The starting design is a 118-residue nanobody that sits against the β-sheet of its target, small ribosomal subunit protein bS6 from Bacillota.

Target sequence: MRAYELMYIIRPDLDDEAINDVIEKFNQLIANNGGEVVNVNRWGKRRLAYEIDDYREGYYVLEHFNGEPATERELERVLKITDAIIRHLITKKE

Starting nanobody: QVQLVETGGGLVQAGGSLRLSCATSGFIGYILAKGWYRQAPGKERELVASIDTFGYINYADSVKGRFTISRDNAKNTISLEMNSLKPDDTAVYYCNIDTMGDEQIQNWGQGTQVTVSS

Modelled complex:
């Protein structure tokens, strides 16, 4: 397993329950694809430095997970196609 | 202790070019964005250009097409290439960082003076 960091921004117009469902979805996706979530840090809604797709704020999430290259590939794929995700970045930490 | 050091300012004729550089050091944690700001006498400081951790770049409308921000992660620097300079670009230029944390950090350097003569 390799150590990874995931940062992503969720649309701010979702309610708390929907935000929780998005976070749970990606945590389950990691687990179902050979990974293990190490921690989840919910930074919450923050004002963006500039407007993104007509949003002036977003809900920031920072996660650390362990996984395989296949874990990262599937996570990247699903993040790209999830409408609730404004931005994402996966970084390998080794 | 975050340190921000701006260099590259000077006096230039209208239509000219300058390249500013900003070295950052001493920060540990998550930087969300780095940016260039400017403040002319009697005006509030304004954002000129920024580049965020996701690689997205934003410019003030007044500088689009003329200014280019770039980042060199190996040297922990950002740069601002300024072309087609106008007298209205005269200001002290600052760099700064936006961080993920519990408090907003105001860590302005000394700035570098840019003066554009007509």
């Amino acid at each position: 397993m390799r150590a990874y960091e995931l940062m992503y921004i969720i649309r701010p117009d979702l309610d708390d329950e929907a935000i929780n469902d998005v976070i749970e979805k990606f945590n389950q996706l990691i687990a179902n694809n050979g990974g293990e979530v190490v921690n989840v840090n919910r930074w919450g809604k923050r004002r963006l430095a500039y407007e993104i797709d007509d949003y002036r704020e977003g809900y920031y999430v920072l996660e650390h997970f362990n996984g395989e290259p296949a874990t990262e590939r599937e996570l990247e794929r699903v993040l790209k196609i999830t409408d609730a995700i404004i931005r994402h970045l996966i970084t390998k930490k080794e | 202790q975050v340190q921000l050091v701006e260099t590259g300012g000077g006096l230039v004729q209208a239509g000219g070019s300058l390249r500013l550089s900003c070295a950052t050091s001493g920060f540990i944690g998550y930087i969300l964005a780095k940016g260039w700001y400017r403040q002319a006498p009697g005006k509030e400081r304004e954002l000129v250009a920024s580049i965020d951790t996701f690689g997205y770049i934003n410019y003030a409308d007044s500088v689009k097409g003329r200014f280019t921000i770039s980042r060199d992660n190996a040297k922990n620097t950002i740069s601002l290439e300024m072309n087609s300079l106008k007298p209205d670009d005269t200001a002290v230029y600052y760099c700064n960082i936006d961080t993920m944390g519990d408090e907003q950090i105001q860590n302005w350097g000394q700035g570098t003076q840019v003066t554009v003569s007509s």

Residues are numbered sequentially along each chain, not by an antibody scheme. All structures are predicted, and the binding outcomes are computed from them rather than measured.

In the binder's CDR1, Y30 hydrogen-bonds to target E5 and H64, while L32 lies against target M7, R46 and Y60. In CDR2, F54 rests on a largely hydrophobic patch of target M7, I9, R87, H88 and L89, and binder D52, Y56 and N58 gather around the target's loop residue Y50. In CDR3, D98 forms a salt bridge with target R46, the T99 backbone hydrogen-bonds to the same arginine, and M100 meets target W43 and Y60. Each step mutates the running best, and its mutations are carried forward only if predicted binding improves.

## Step 1: F54Y and N58H

Per the model, binding after F54Y and N58H moves downward relative to the starting design. The variant cannot be placed reliably, so its contacts are unknown. A hydroxyl at binder position 54 may suit the hydrophobic patch poorly, but histidine also replaces a residue touching target Y50, and either change could be responsible.

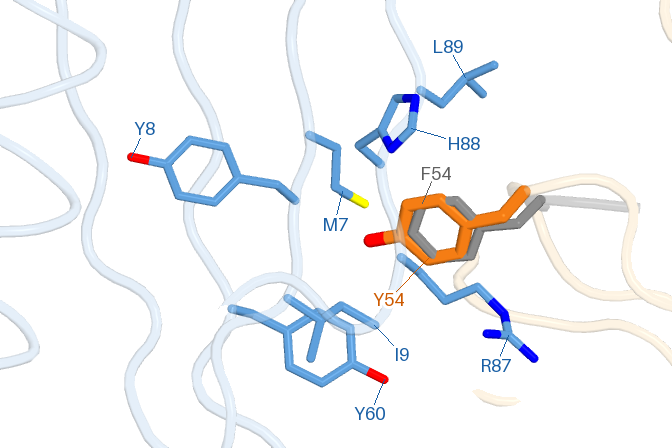
F54Y, with the old side chain in gray, the new one in orange, and target residues including M7, I9, R87 and L89 in blue. Here and below, any dashes link polar atoms that lie close in one sampled model; the text follows the consensus of the predictions, so the two can differ.

## Step 2: T53H and F54W

With T53H and F54W in place, the nanobody is predicted to bind more loosely. Binder T53 only grazes target M7 and L89, beside the patch that F54 occupies. Enlarging both CDR2 residues may crowd this part of the sheet, although no dependable pose is available to show it.

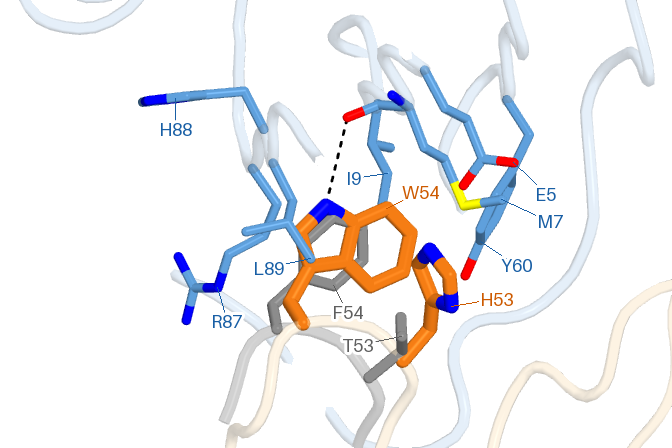
T53H and F54W near target E5, M7, I9, R87 and L89.

## Step 3: Y56F and I105T

The predicted affinity of the Y56F and I105T variant rises above the running best, and both mutations are kept. Without its hydroxyl, the ring at binder position 56 shifts from target Y50 to R87, whose long side chain offers a surface for aromatic packing. Position 105 in CDR3 has no stable target contact before or after.

Elsewhere, binder Q104 gains a hydrogen bond to the target R47 backbone. Binder Y30 loses its bond to target H64, and binder D98 and T99 lose theirs to target R46. The gain cannot be assigned to either mutation alone.

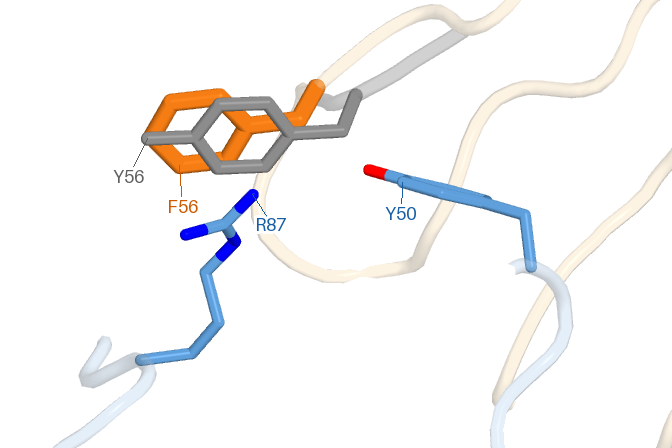
Y56F with target Y50 and R87.

## Step 4: Y30K and F54L

Put simply, Y30K and F54L are expected to make the binder stick far less tightly. They remove the ring lying on target E5, W43 and L62 and the ring covering the hydrophobic patch, and no reliable pose results. Lysine could in principle pair with target E5, but any such benefit seems too small to offset the lost aromatic surface.

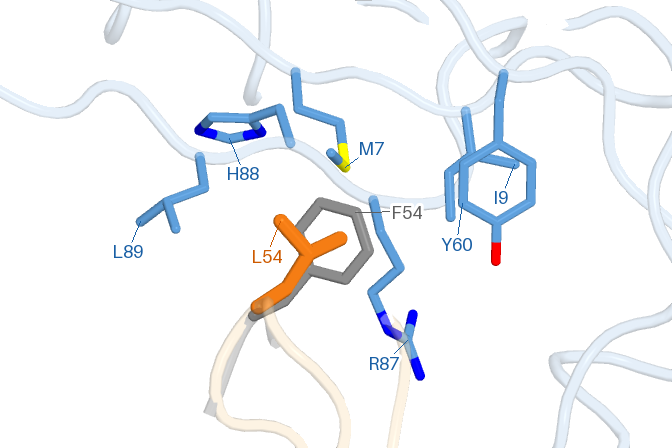
F54L among target M7, I9, R87, H88 and L89.

## Step 5: D52A

Modelled binding after D52A moves sharply downward. Binder D52 both hydrogen-bonds to target Y50 and presses against it, whereas an alanine side chain cannot accept a hydrogen bond. The variant has no trustworthy pose, which suggests that this polar contact helps anchor CDR2.

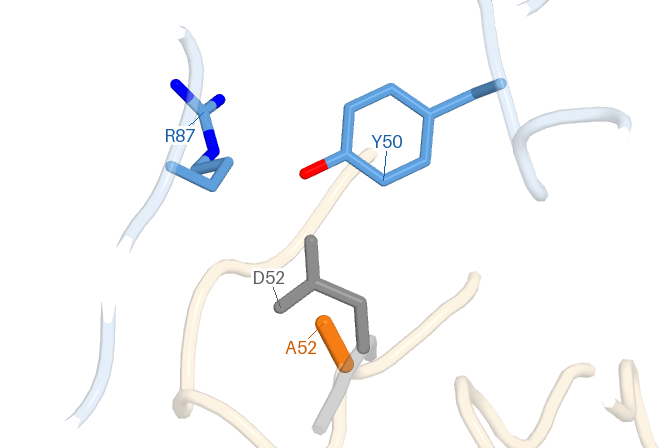
D52A laid onto the earlier design's pose, beside target Y50 and R87.

## Step 6: F56Y and Q104R

Once F56Y and Q104R are introduced, the binder is predicted to hold the target more loosely. Binder Y56 touches both target Y50 and R87, but R104 gives up the glutamine's packing on target R46 and R47 and its bond to the R47 backbone. Repulsion from these arginines is a plausible cause, though it is not isolated. Binder L32 and D98 regain contact with target R46 without making up the loss.

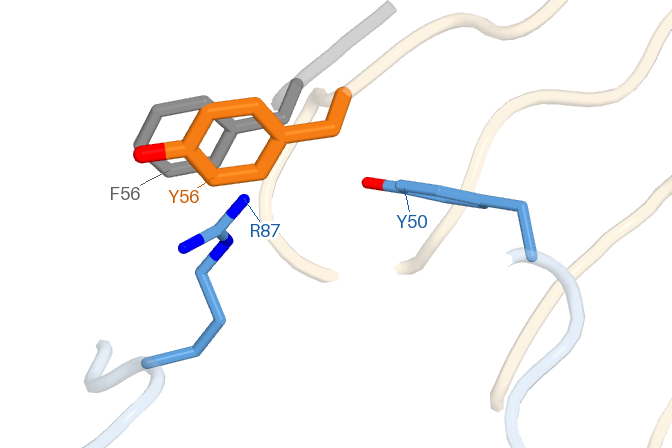
F56Y alongside target Y50 and R87.

## Step 7: Y30R and N58Y

The computed affinity of the Y30R and N58Y variant climbs above the running best, and both mutations are carried forward. Binder R30 turns the hydrogen bond with target E5 into a salt bridge, keeps contact with target W43 and L62, and also reaches M7. Arginine suits a site where an acid borders nonpolar side chains. Binder Y58 lies on target Y50 as the asparagine did, but offers a broader, aromatic face. Either mutation or both may supply the gain.

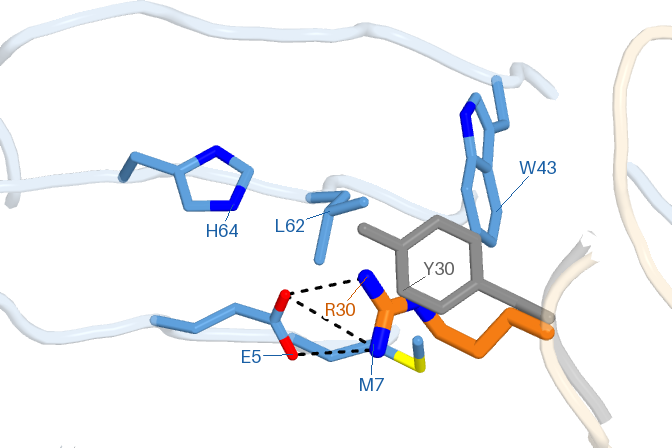
Y30R with target E5, M7, W43, L62 and H64.

## Step 8: F56S

In short, F56S makes the binder stick less tightly in the model. The phenyl ring rests on target R87, whereas serine only brushes R87 and Y50. Binder F54 picks up a contact with target Y60, which apparently does not replace the lost packing.

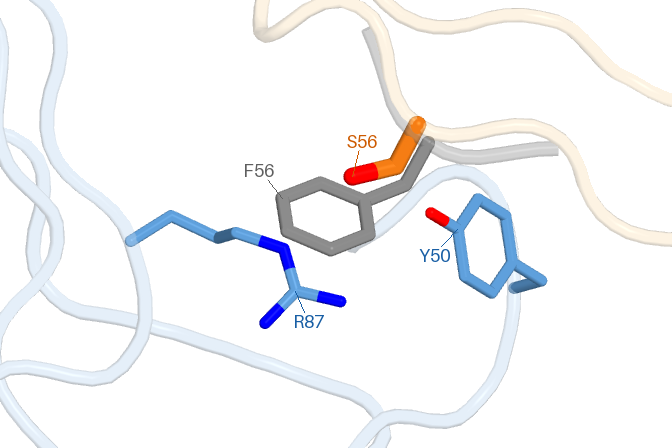
F56S near target Y50 and R87.

## Step 9: L32T

Per the model, binding after L32T moves upward, and this variant becomes the running best. Leucine lies against target M7 and Y60, which the smaller threonine scarcely reaches. The new contacts appear in CDR3, where M100 meets target Y60 and the backbones of G101 and D102 hydrogen-bond to target R46. A shorter side chain in CDR1 may leave room for CDR3 to settle onto the sheet.

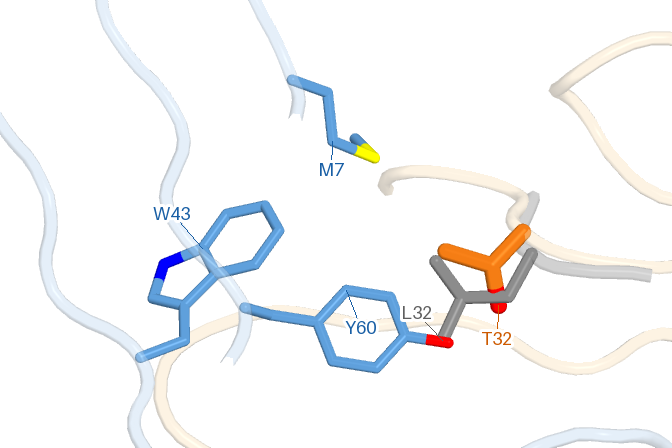
L32T beside target M7, W43 and Y60.

## Step 10: D98T

With D98T, the nanobody is expected to bind about as before, so the mutation is not kept. By this stage binder D98 has no salt bridge with target R46 and only skims target A49, and threonine makes no lasting contact. Binder T32 gains packing on target M7 while binder D52 loses its packing on target Y50. The charge at position 98 appears dispensable here.

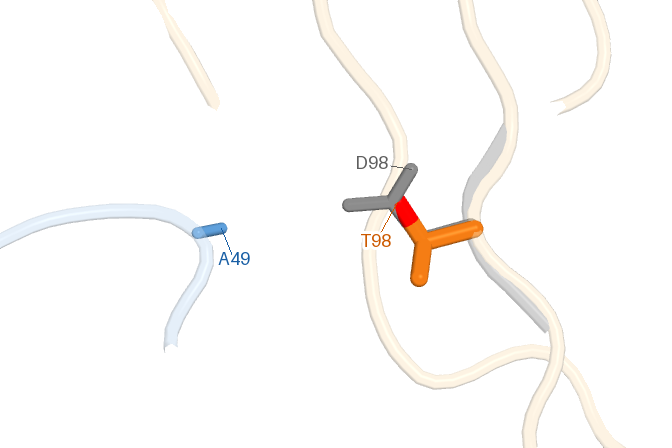
D98T near target A49.

## Step 11: D52T

The D52T variant's predicted affinity sinks far below the running best, and its pose is uncertain. Threonine can form hydrogen bonds, but it is neutral, β-branched and shorter in reach than aspartate. Together with D52A, this suggests that the contact with target Y50 depends on the carboxylate's geometry or charge.

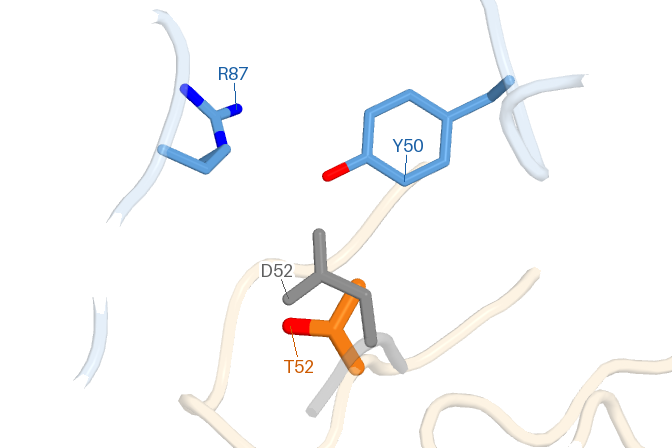
D52T laid onto the earlier design's pose, with target Y50 and R87.

## Step 12: F56A

Put simply, F56A is predicted to make the binder stick much less tightly. A methyl group cannot cover target R87 as the ring does, leaving only glancing contact with R87 and Y50. Serine leaves the same gap, and the contacts do not explain why alanine costs more.

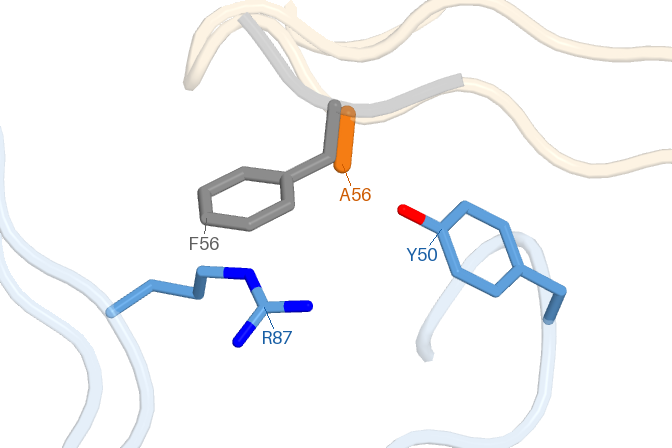
F56A beside target Y50 and R87.

## Step 13: F56Y and Y58N

Computed binding after F56Y and Y58N moves steeply downward. Both CDR2 positions return to their starting residues yet keep their partners, target R87 for position 56 and target Y50 for position 58, and binder F54 adds target Y60. These contacts do not account for so large a loss. A smaller surface at 58 or the added hydroxyl at 56 may contribute.

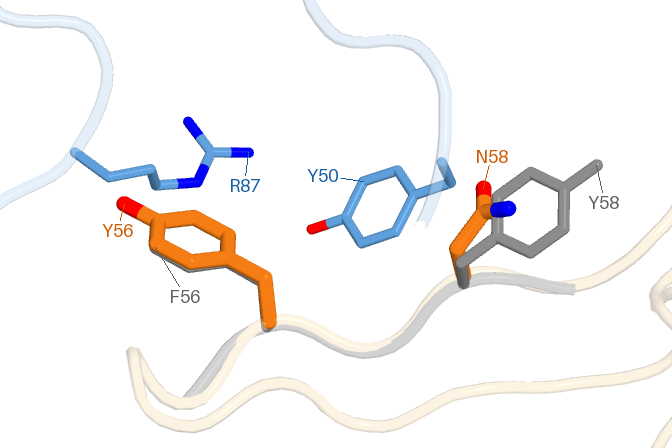
F56Y and Y58N with target Y50 and R87.

## Step 14: F56N and Y58M

Once F56N and Y58M are made, the nanobody is expected to bind far more loosely. No convincing pose emerges after the rings facing target R87 and Y50 are removed together. A small amide and a flexible thioether are probably poor substitutes for flat, rigid surfaces, although their separate effects are unknown.

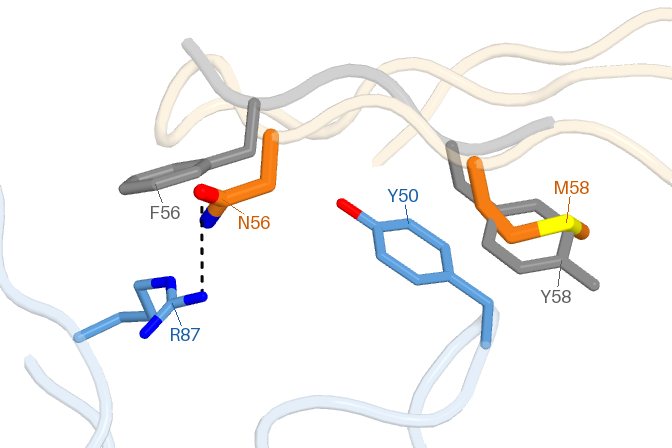
F56N and Y58M near target Y50 and R87.

## Step 15: Y58D

The Y58D variant's modelled affinity falls far below the running best. Aspartate still touches target Y50, so contact alone is not enough. This single mutation points to the chemistry of binder position 58, where a short acid offers less surface than tyrosine and is costly to remove from water.

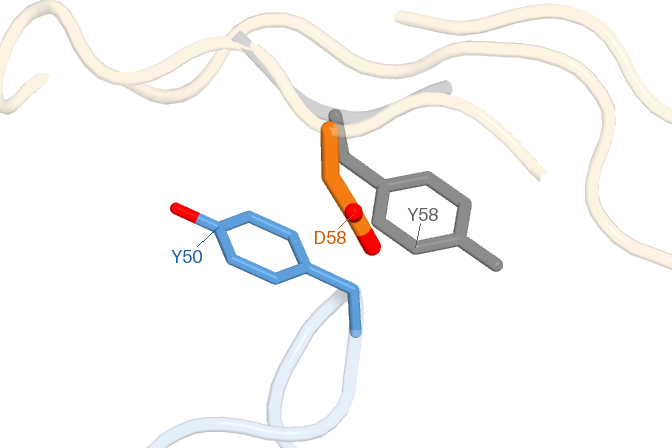
Y58D next to target Y50.

## Step 16: R30L and T32D

In plain terms, R30L and T32D make the binder stick far less tightly in the prediction, and its placement becomes unreliable. Leucine cannot keep the salt bridge to target E5, although it removes a positive charge close to target K93. Aspartate at binder position 32 would bring a charge near the largely nonpolar target M7 and Y60. Both changes could contribute.

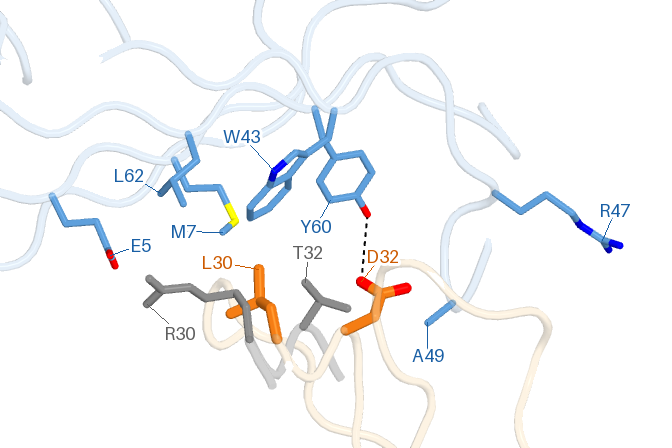
R30L and T32D among target E5, M7, W43, Y60 and L62.

## Step 17: F54Y and F56V

Per the model, binding after F54Y and F56V moves strongly downward. The pair adds a hydroxyl at the hydrophobic patch and removes the ring lying on target R87. No firm pose is obtained, but the result agrees with the earlier losses involving tyrosine at binder position 54 or small residues at 56.

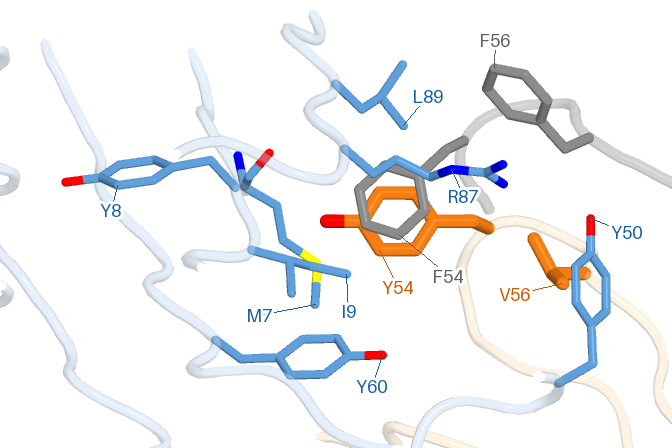
F54Y and F56V with target M7, I9, Y50, R87 and L89.

## Step 18: G101E and D102R

With G101E and D102R in place, the binder is predicted to hold the target much more loosely. Both CDR3 positions lose their backbone hydrogen bonds to target R46. Binder E101 merely grazes target W43, and R102 finds no steady partner. Binder M100 and Q104 also leave target R46, and Q104 loses its bond to the target R47 backbone.

New contacts, including binder M100 with target M7 and binder E103 with target R47, do not compensate. The loop may need glycine's flexibility, an acid near the target's arginines, or both.

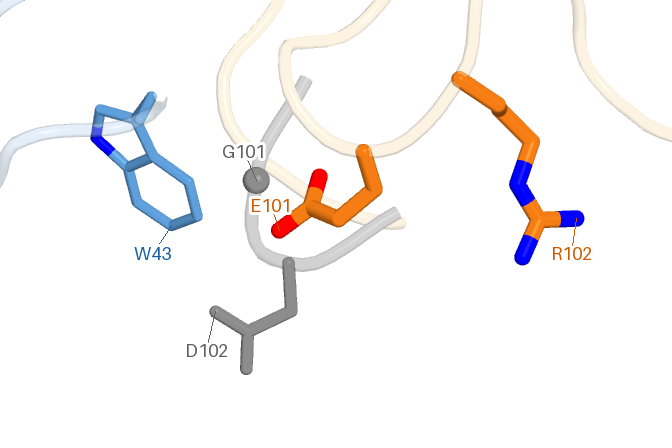
G101E and D102R near target W43, with the old binder laid onto the new pose.

## Step 19: D52W and G101Q

The predicted affinity of the D52W and G101Q variant sinks far below the running best, with no dependable pose. Tryptophan replaces the carboxylate that bonds to target Y50 with a bulky ring, while glutamine may restrict the backbone that bonds to target R46. The other substitutions at binder position 52 suggest that losing aspartate could be enough.

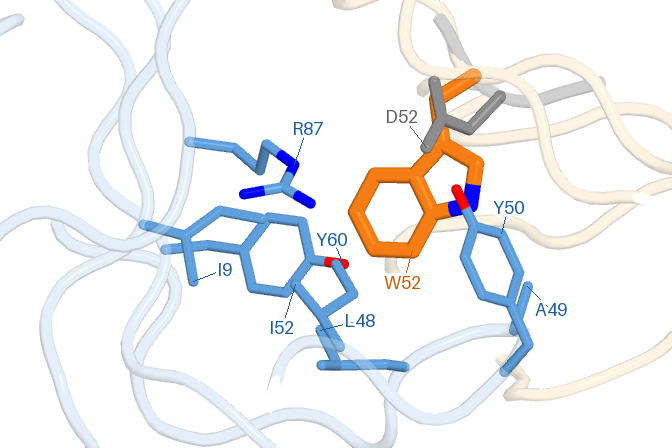
D52W among target I9, L48, A49, Y50, Y60 and R87.

## The resulting design

The overall best is the design from step 9, carrying Y30R, L32T, Y56F, N58Y and I105T. Its predicted binding is far better than that of the starting design, and its interface is modelled with moderate confidence.

Final nanobody: QVQLVETGGGLVQAGGSLRLSCATSGFIGRITAKGWYRQAPGKERELVASIDTFGFIYYADSVKGRFTISRDNAKNTISLEMNSLKPDDTAVYYCNIDTMGDEQTQNWGQGTQVTVSS

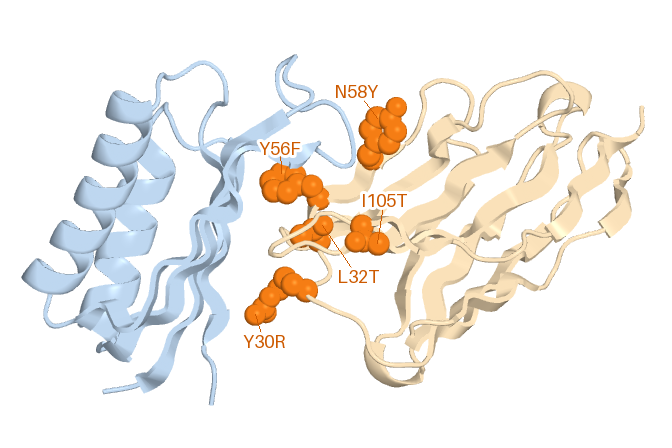
The whole final complex, with the target in pale blue, the binder in pale orange, and side chains that differ from the start as orange spheres.

## What the target wants from a binder

The predictions favor a CDR2 that combines an acid with aromatic rings. Binder D52 hydrogen-bonds to target Y50, F56 lies on target R87, and Y58 lies on target Y50, and single mutations support each of these choices. Binder F54 covers the patch around target M7, I9 and L89. Every variant that replaces it fares worse, though always alongside a second mutation.

In CDR1, the favored design has arginine at 30, pairing with target E5 while lying along target M7 and W43, and threonine rather than leucine at 32. In CDR3, it keeps M100 against target W43, R46 and Y60, the G101 and D102 backbones bonded to target R46, and Q104 bonded to the target R47 backbone. Binder position 98 tolerates threonine.

The predictions argue against replacing binder D52, shrinking position 56 or placing an acid at 58. On the weaker evidence of paired mutations, they also disfavor altering F54 or G101, combining leucine at 30 with an acid at 32, and placing arginine at 102 or 104, close to the target's own R46 and R47.